# Designing a helical minibinder against a MarR-family regulator

The target is a DNA-binding transcriptional regulator of the MarR family from Desulfovibrionaceae, and the chain used here may represent only one domain of it. The binding site spans several helices and the loops between them, and the binder is a 72-residue miniprotein with three helices.

Target sequence: MIEKNASGANLHTLFKEIFNLQSTLSEVVDEVHEKAGMRTSQVRLANTLLELGQATVPDIAYAMKISRQFVQTAINELEKQNMIEFQENPRHKRSKLLKLTEHGRDVLNQVRENEEAIIQKKLPDMDATKVKAAYELLASIRVKINKKNT

Starting binder sequence: FFELFFALRSGSPEERARLRREIRAEIARLEKLLEELSKEAEKNPGTEKGRELRREMNAVENELFFLYFLLS

In silico complex, binder last:
Amino acid sequence: MIEKNASGANLHTLFKEIFNLQSTLSEVVDEVHEKAGMRTSQVRLANTLLELGQATVPDIAYAMKISRQFVQTAINELEKQNMIEFQENPRHKRSKLLKLTEHGRDVLNQVRENEEAIIQKKLPDMDATKVKAAYELLASIRVKINKKNT
Amino acid sequence: FFELFFALRSGSPEERARLRREIRAEIARLEKLLEELSKEAEKNPGTEKGRELRREMNAVENELFFLYFLLS
Repeated sequence: MIEKNASGANLHTLFKEIFNLQSTLSEVVDEVHEKAGMRTSQVRLANTLLELGQATVPDIAYAMKISRQFVQTAINELEKQNMIEFQENPRHKRSKLLKLTEHGRDVLNQVRENEEAIIQKKLPDMDATKVKAAYELLASIRVKINKKNT
Repeated sequence: FFELFFALRSGSPEERARLRREIRAEIARLEKLLEELSKEAEKNPGTEKGRELRREMNAVENELFFLYFLLS
């Protein structure tokens, strides 16, 4: 007999598979990022900065839930590659604002296209209806967990 | 790794505190290692050694992302 609602055991199994999937996907995308001259952390940071528009190092660290030291390490090479630029922060003279350059946006667009291409190549026959349903389910779980219901 | 994620959120208060201390210690170790790798990589730009160091940095950073995620 199938229950209408998933059990805690059903959800536990799903979450375990999500962790396994994350590990497997990371291996696939790391090579794409390396070919672009970037580490995966730098791609993640650059995408976060794109979403924020411009931000300080502490802003990025907070958004990504990582240390300032980690952010600074990833930023050093990005600046040398002309991916990001610093601007004076008129509200906080000791905290510079970071922003993607036009070159940085172009590189991220290329990385995204290459990621999409390798995913398509490895997974050419996934059922689109099932993929959409899975995405909606995962997003719903994320939203429900993030609500404070205590 | 899933078991650890769950234990950090569902274990006893004492178990959760112990696990968090262990994870924070590993984060500190890896952050130090990352800094050392970064300094060495800066000395070897555009070389095979430099590329190898950056691959090591990538692996360390991936682990740090996971550990930060566990504590989030």

On the target, the site includes a helical patch of His12, Phe15, Lys16 and Phe19, a polar stretch from Ser26 to Arg44, and a surface running from Met64 past Phe70 to Lys80. All structures and binding outcomes described here are computed, not measured. Every mutation is in the binder, and each design is built on the best design so far and compared with it.

## Helix 1 and the Phe19 patch

Consider Phe6Ser with Phe69Leu, a pair predicted to worsen binding. The binder's Phe6 only grazes target His12, while its Phe69 rests against target Phe19, and neither replacement keeps a steady contact. Binder Glu3 also loses its salt bridge to target Lys16. Removing both rings may unsettle this end of the interface, though their separate effects are unknown.

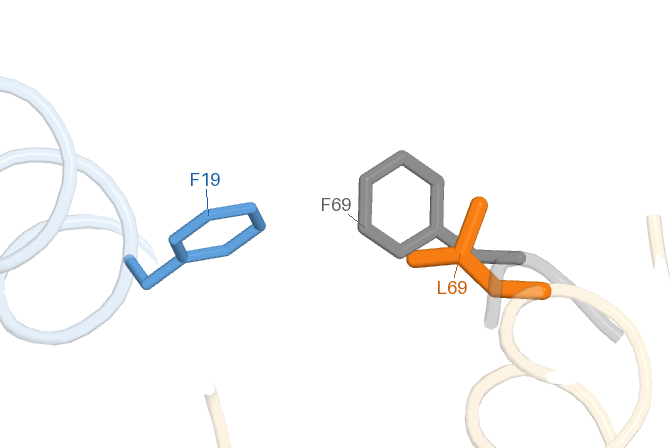
Phe69Leu beside target Phe19, with the old side chain in gray, the new one in orange and the target in blue. Each close-up shows one of several predicted models, with close polar atoms joined by dashes; only those that persist from model to model count as bonds in the text.

Phe1Tyr and Phe5Tyr in the binder are expected to leave binding about as it is. Tyr5 lies against target Phe19 as the phenylalanine does, and position 1 still only brushes it. Tyrosine retains the aromatic ring, and the added hydroxyls find no partner on the target. The starting design remains the reference.

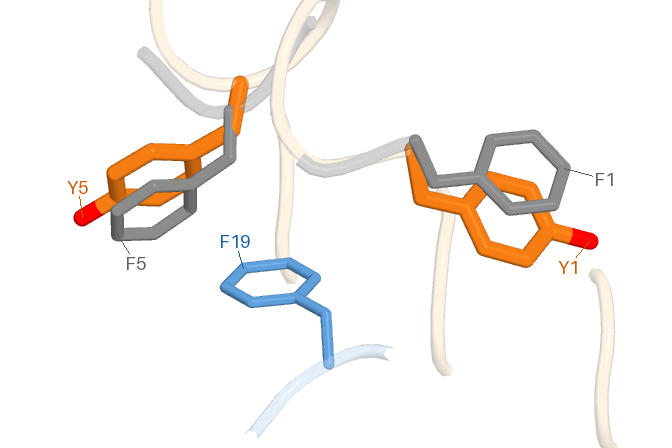
Phe5Tyr and Phe1Tyr with target Phe19.

## Polar contacts from Asp30 to Glu77

The Glu35Ser/Asn58Lys mutant is predicted to bind less avidly than the best design so far. Ser35 loses the glutamate's hydrogen bond to target Gln69. The binder's Asn58 hydrogen-bonds to target Asp30 and the backbone of Thr40; lysine forms a salt bridge with Asp30 but gives up the backbone bond. Binder Arg55 and Asn62 also lose their links to target Glu34 and Asp30, respectively. The new charge pair apparently does not repay the disturbed network.

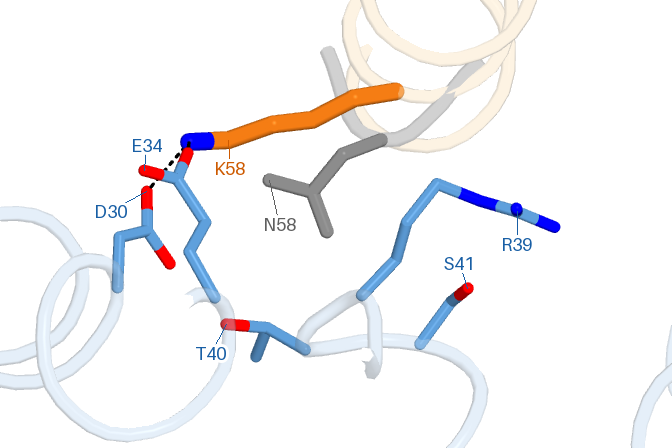
Asn58Lys among target Asp30, Glu34, Arg39, Thr40 and Ser41.

With Phe1Asp and Ala41Lys, the modelled hold on the target is firmer. Position 1 remains marginal to target Phe19. Alanine at 41 makes no steady contact, whereas lysine reaches target Glu77 and forms a salt bridge, despite lying near the like charge of target Arg39. Binder Arg54 settles against target Gly37 and Arg39, and binder Tyr68 loses contact with target Phe70. The new salt bridge is a plausible source of the gain, although it is not tested alone. Both mutations are carried forward.

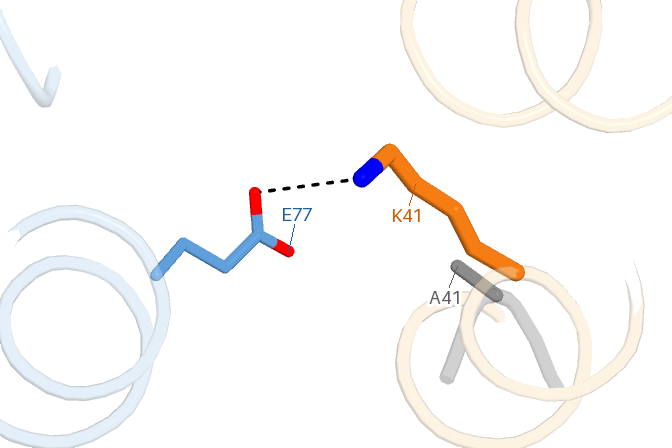
Ala41Lys with target Glu77.

## Helix 3 and the surfaces around Arg39 and Phe70

When Glu42Tyr and Tyr68Met are introduced, the predicted complex is much weaker. Tyr42 cannot reproduce the glutamate's salt bridge to target Lys80. The binder's Tyr68 lies along target Ile66 and Ser67 and hydrogen-bonds to the serine, while methionine retains only Ile66. Binder Leu34 also separates from target Phe70 and Thr73, so polar and nonpolar contacts are lost together.

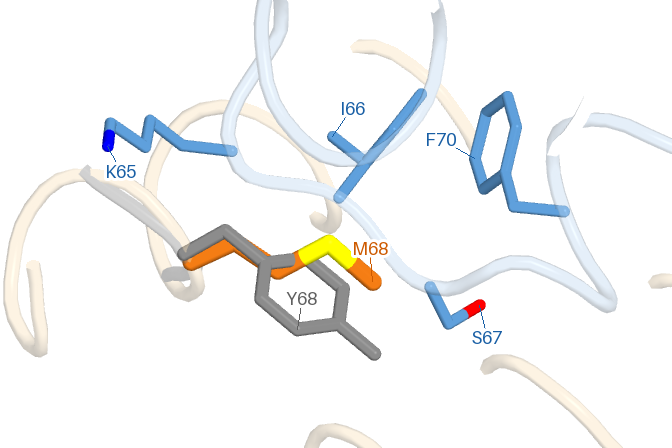
Tyr68Met beside target Lys65, Ile66, Ser67 and Phe70.

The Asn58Leu/Glu61Tyr variant is computed to perform far worse than the best design so far. It cannot be placed reliably on the target, so only the original contacts can be interpreted. The binder's Glu61 forms a salt bridge with target Arg39, hydrogen-bonds to Ser41 and touches Phe70. Tyrosine removes that charge and adds bulk, while leucine at 58 has no polar group to offer target Asp30 or Thr40.

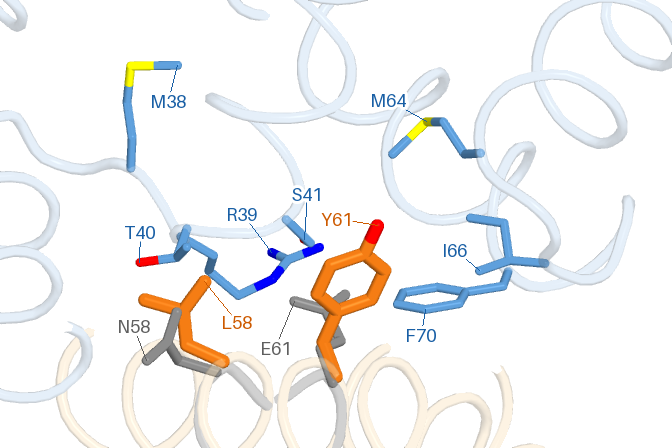
Glu61Tyr and Asn58Leu, laid onto the earlier design's pose, near target Arg39, Thr40, Ser41 and Phe70.

Consider next Arg54Ile with Glu61Thr, which is expected to worsen binding greatly. Again the binder's position is uncertain. Both original residues contact target Arg39, and both replacements are short and β-branched. Threonine is polar but lacks glutamate's reach and charge, and such branching also tends to be unfavorable in a helix.

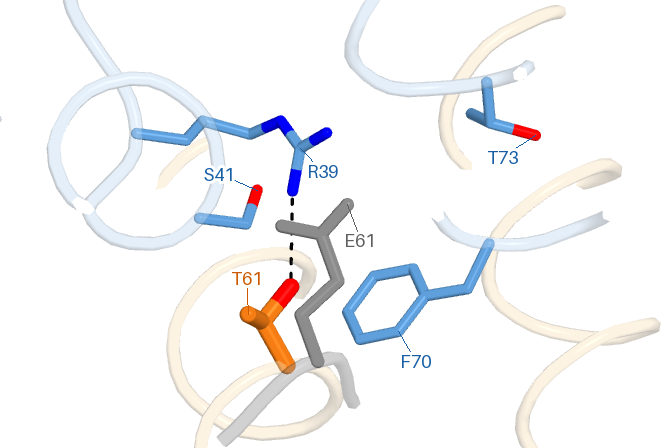
Glu61Thr with target Arg39, Ser41, Phe70 and Thr73.

Arg54Tyr and Tyr68Thr in the binder sharply weaken predicted binding. Tyr54 lies against target Glu34, Met38 and Arg39 and hydrogen-bonds to the backbone of the latter two, but loses the arginine's contact with Gly37. Thr68 touches target Lys65 in place of Ile66 and Ser67. Losing the ring at 68 may outweigh the new contacts, or tyrosine may itself suit position 54 poorly.

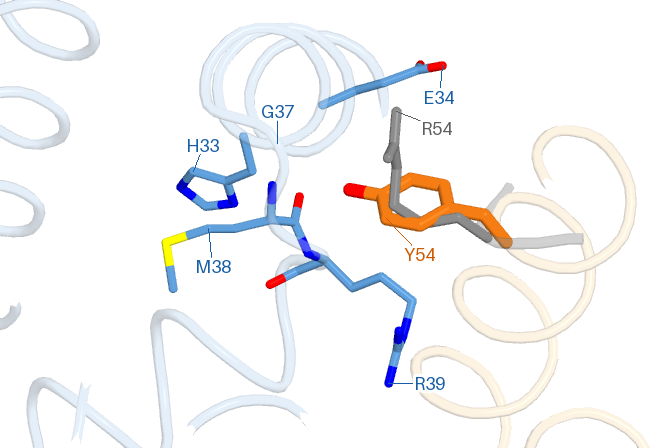
Arg54Tyr beside target His33, Glu34, Gly37, Met38 and Arg39.

The Glu61Asn/Phe65Tyr mutant is predicted to bind far less avidly, and no dependable arrangement of the complex emerges. Asparagine shortens and neutralizes the partner of target Arg39. The binder's Phe65 is surrounded by target Ser41, Arg44, Met64, Ile66 and Phe70, where an added hydroxyl might be hard to accommodate. Either mutation could account for the loss.

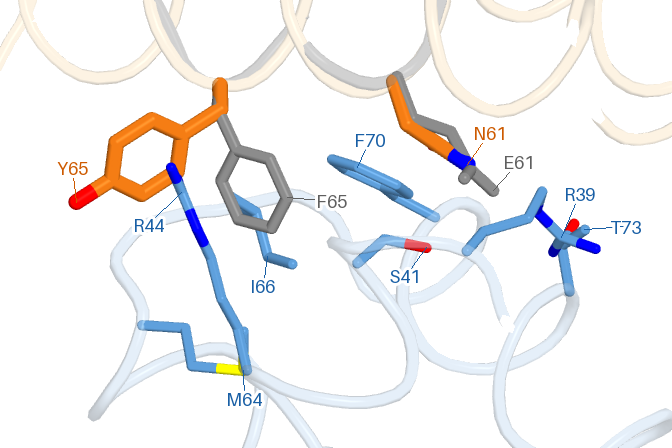
Phe65Tyr and Glu61Asn, laid onto the earlier design's pose, among target Arg39, Ser41, Arg44, Met64, Ile66 and Phe70.

Judged against the best design so far, the Leu34Gln/Glu61Ile variant has a much looser predicted hold, and its placement is also unresolved. Glutamine puts a polar amide where the binder's Leu34 covers target Phe70 and Thr73, while isoleucine cannot pair with target Arg39 or Ser41. Aromatic, small polar and aliphatic replacements of Glu61 have now all accompanied large losses, suggesting that its carboxylate matters, although each comes with a second mutation.

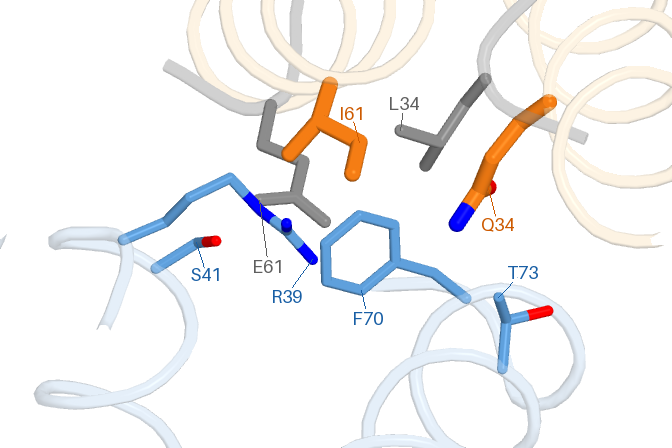
Glu61Ile and Leu34Gln with target Arg39, Ser41, Phe70 and Thr73.

When Phe2Tyr and Arg54Leu are introduced, the modelled complex is far weaker. Tyr2 keeps the phenylalanine's contacts with target His12, Phe15, Lys16 and Phe19, but Leu54 leaves target Gly37 and scarcely reaches Arg39. Binder Leu34 loses target Thr73, while binder Ser72 gains target Lys65. Given the other replacements at 54, losing the arginine is the likelier cause, though a cost from the hydroxyl at position 2 cannot be excluded.

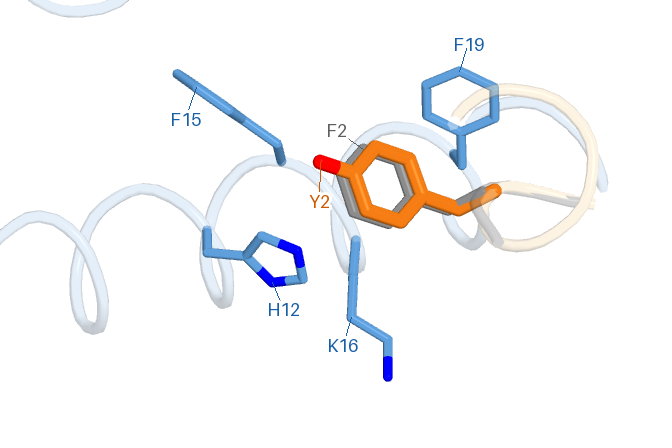
Phe2Tyr against target His12, Phe15, Lys16 and Phe19.

The Asn58Tyr/Tyr68Glu variant is expected to perform far worse than the best design so far. Its binding geometry is too uncertain to assign new contacts. A large ring replaces the compact amide that links target Asp30 and Thr40, and a charged side chain replaces the ring beside target Ile66. Both plausibly mismatch their surroundings.

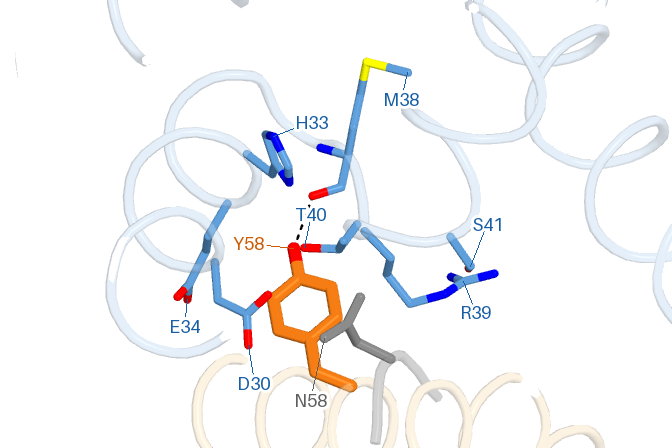
Asn58Tyr near target Asp30, Glu34, Arg39, Thr40 and Ser41.

## Contacts around Phe19, Asp30, Glu34 and Ile66

Consider Phe5Met with Asn58Gln, a combination computed to worsen binding. Gln58 preserves hydrogen bonds to target Asp30 and Thr40 but no longer rests on Arg39. Met5 loses the ring's contact with target Phe19, binder Phe2 also leaves Phe19, and binder Glu3 loses target Lys16. Polar contacts gained elsewhere, including binder Ser38 with target Glu77 and binder Arg54 with target Asp30, apparently do not compensate for this loosening of helix 1.

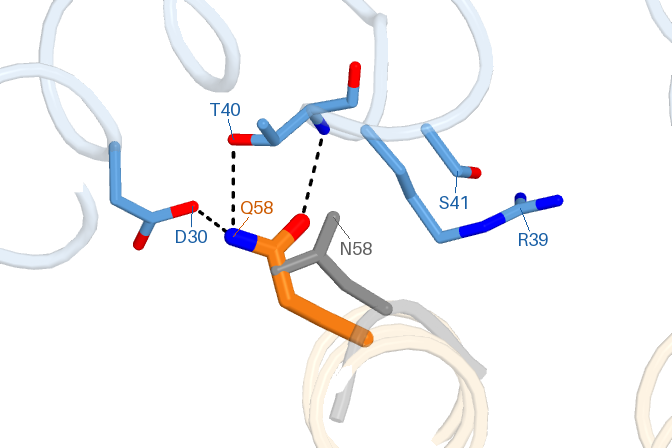
Asn58Gln with target Asp30, Arg39, Thr40 and Ser41.

Arg55Thr and Leu64Val in the binder weaken predicted binding. Threonine has neither the length nor the charge to maintain the arginine's salt bridge to target Glu34, whereas Val64 still contacts target Phe70. Binder Glu35 forms a hydrogen bond to target Gln69, and binder Leu34 loses target Thr73. The missing salt bridge is the most evident explanation, though the added β-branched residues may also destabilize helix 3.

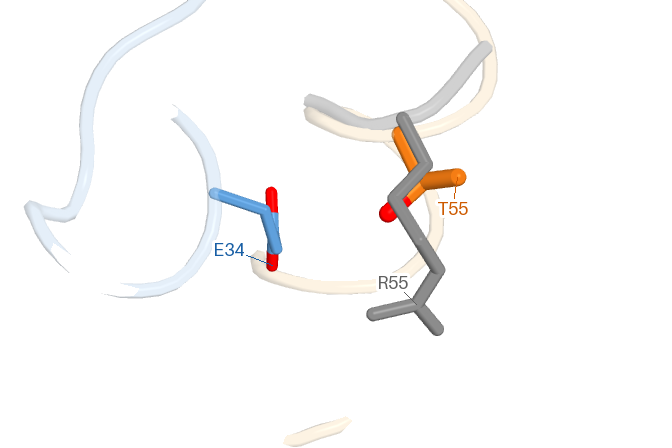
Arg55Thr with target Glu34.

The Tyr68Phe/Phe69Ser mutant is predicted to bind about as avidly as the best design so far, and is not carried forward. Phe68 gives up the hydrogen bond to target Ser67 but still lies along Ile66 and Ser67 and also reaches Phe70. Ser69 loses contact with target Phe19. Unless the two effects cancel, the ring at 68 appears to matter more than its hydroxyl, and the ring at 69 seems dispensable.

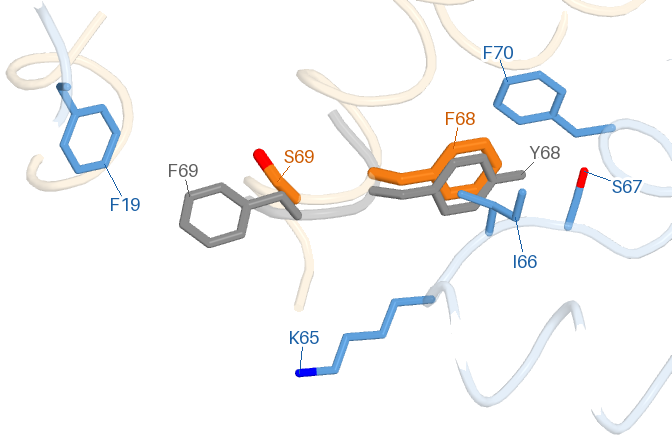
Tyr68Phe and Phe69Ser with target Phe19, Lys65, Ile66, Ser67 and Phe70.

With Phe2Met and Glu3Asp, the computed hold on the target is looser. Met2 retains target Phe15, Lys16 and Phe19 but loses His12. Asp3 keeps the negative charge yet hardly reaches target Lys16, presumably because it is a methylene shorter, and the salt bridge disappears. Binder Leu34 again loses target Thr73. Even conservative substitutions can evidently sacrifice shape and reach.

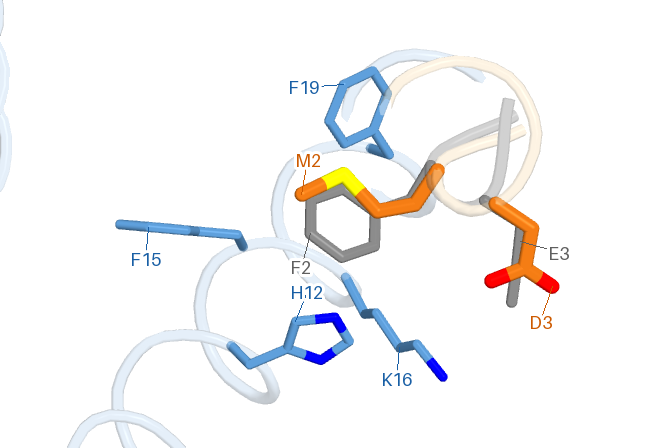
Phe2Met and Glu3Asp against target His12, Phe15, Lys16 and Phe19.

When Phe5Trp and Ser10Phe are introduced, the predicted complex is tighter. Trp5 rests on target Phe19 as the phenylalanine does, and position 10 makes no steady target contact before or after. The contacts therefore do not explain the gain, although the larger indole may cover Phe19 more fully, or Phe10 may act within the binder. Both mutations are carried forward.

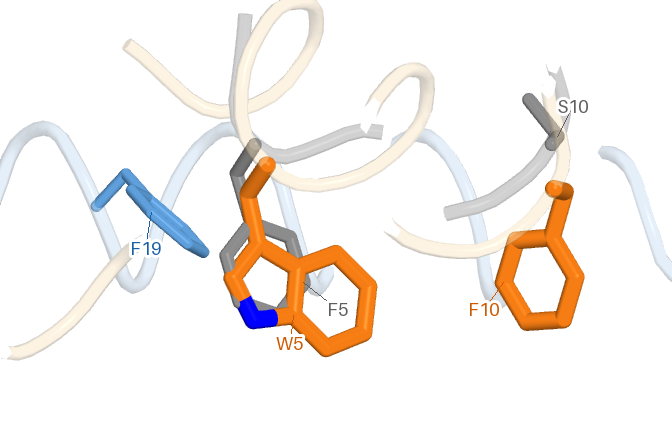
Phe5Trp and Ser10Phe with target Phe19.

The Glu35Gln/Asn62Lys variant is predicted to perform worse than the best design so far. Position 35 only skims target Gln69 in either form. Lys62 replaces the asparagine's hydrogen bond to target Asp30 with a salt bridge and also hydrogen-bonds to target Ser26. Binder Phe66 and Ser72 gain target Phe19 and Lys65, respectively, while binder Leu34 loses target Thr73. These contacts do not readily explain the decline, but, as at position 58, a lysine paired with target Asp30 does not ensure a better design.

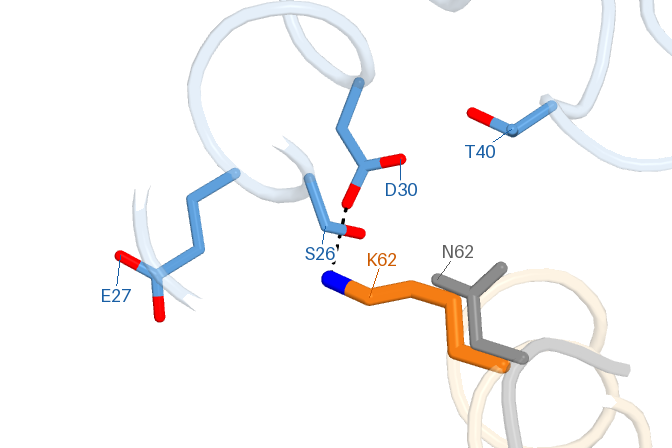
Asn62Lys near target Ser26, Glu27, Asp30 and Thr40.

## What the target asks of a binder

The best design overall combines Phe1Asp, Phe5Trp, Ser10Phe and Ala41Lys. It is predicted to bind far better than the starting design, and its interface is modelled with confidence.

Final binder sequence: DFELWFALRFGSPEERARLRREIRAEIARLEKLLEELSKEKEKNPGTEKGRELRREMNAVENELFFLYFLLS

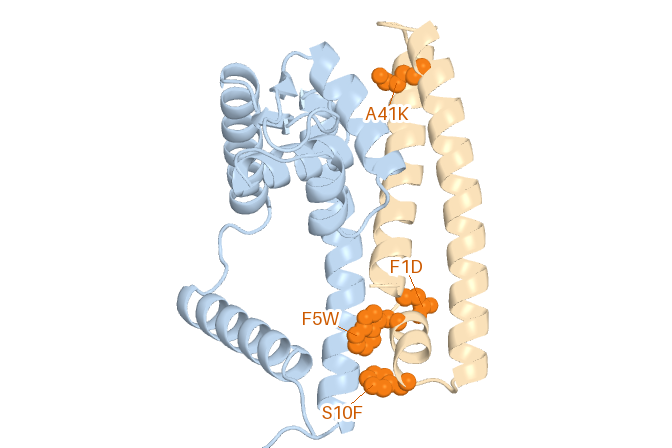
The final complex, with the target in pale blue, the binder in pale orange and the side chains that differ from the start as orange spheres.

Because mutations are tested in pairs, preferences at single positions remain inferences. The predictions favor a polar center on the binder's helix 3: Glu61 facing target Arg39 and Ser41, the compact amides Asn58 and Asn62 facing target Asp30, Arg54 lying along target Gly37 and Arg39, and Arg55 pairing with target Glu34. Long charged side chains also suit the edges, where binder Glu3, Lys41 and Glu42 reach target Lys16, Glu77 and Lys80, respectively.

The favored designs keep nonpolar contacts on either side of this center. Binder Leu34, Leu64 and Phe65 gather around target Phe70, and a tyrosine or phenylalanine at 68 covers target Ile66. Target Phe19 is best met by aromatic residues at binder positions 2 and 5, with phenylalanine and tryptophan in the best design, while positions 1 and 69 appear more permissive.

The predictions argue most strongly against replacing the binder's Glu61 or Arg54, putting leucine or tyrosine at 58, and removing the ring at 68. They also disfavor shortening side chains that form salt bridges, and exchanging the asparagines at 58 or 62 for lysine, even though lysine offers target Asp30 a complementary charge.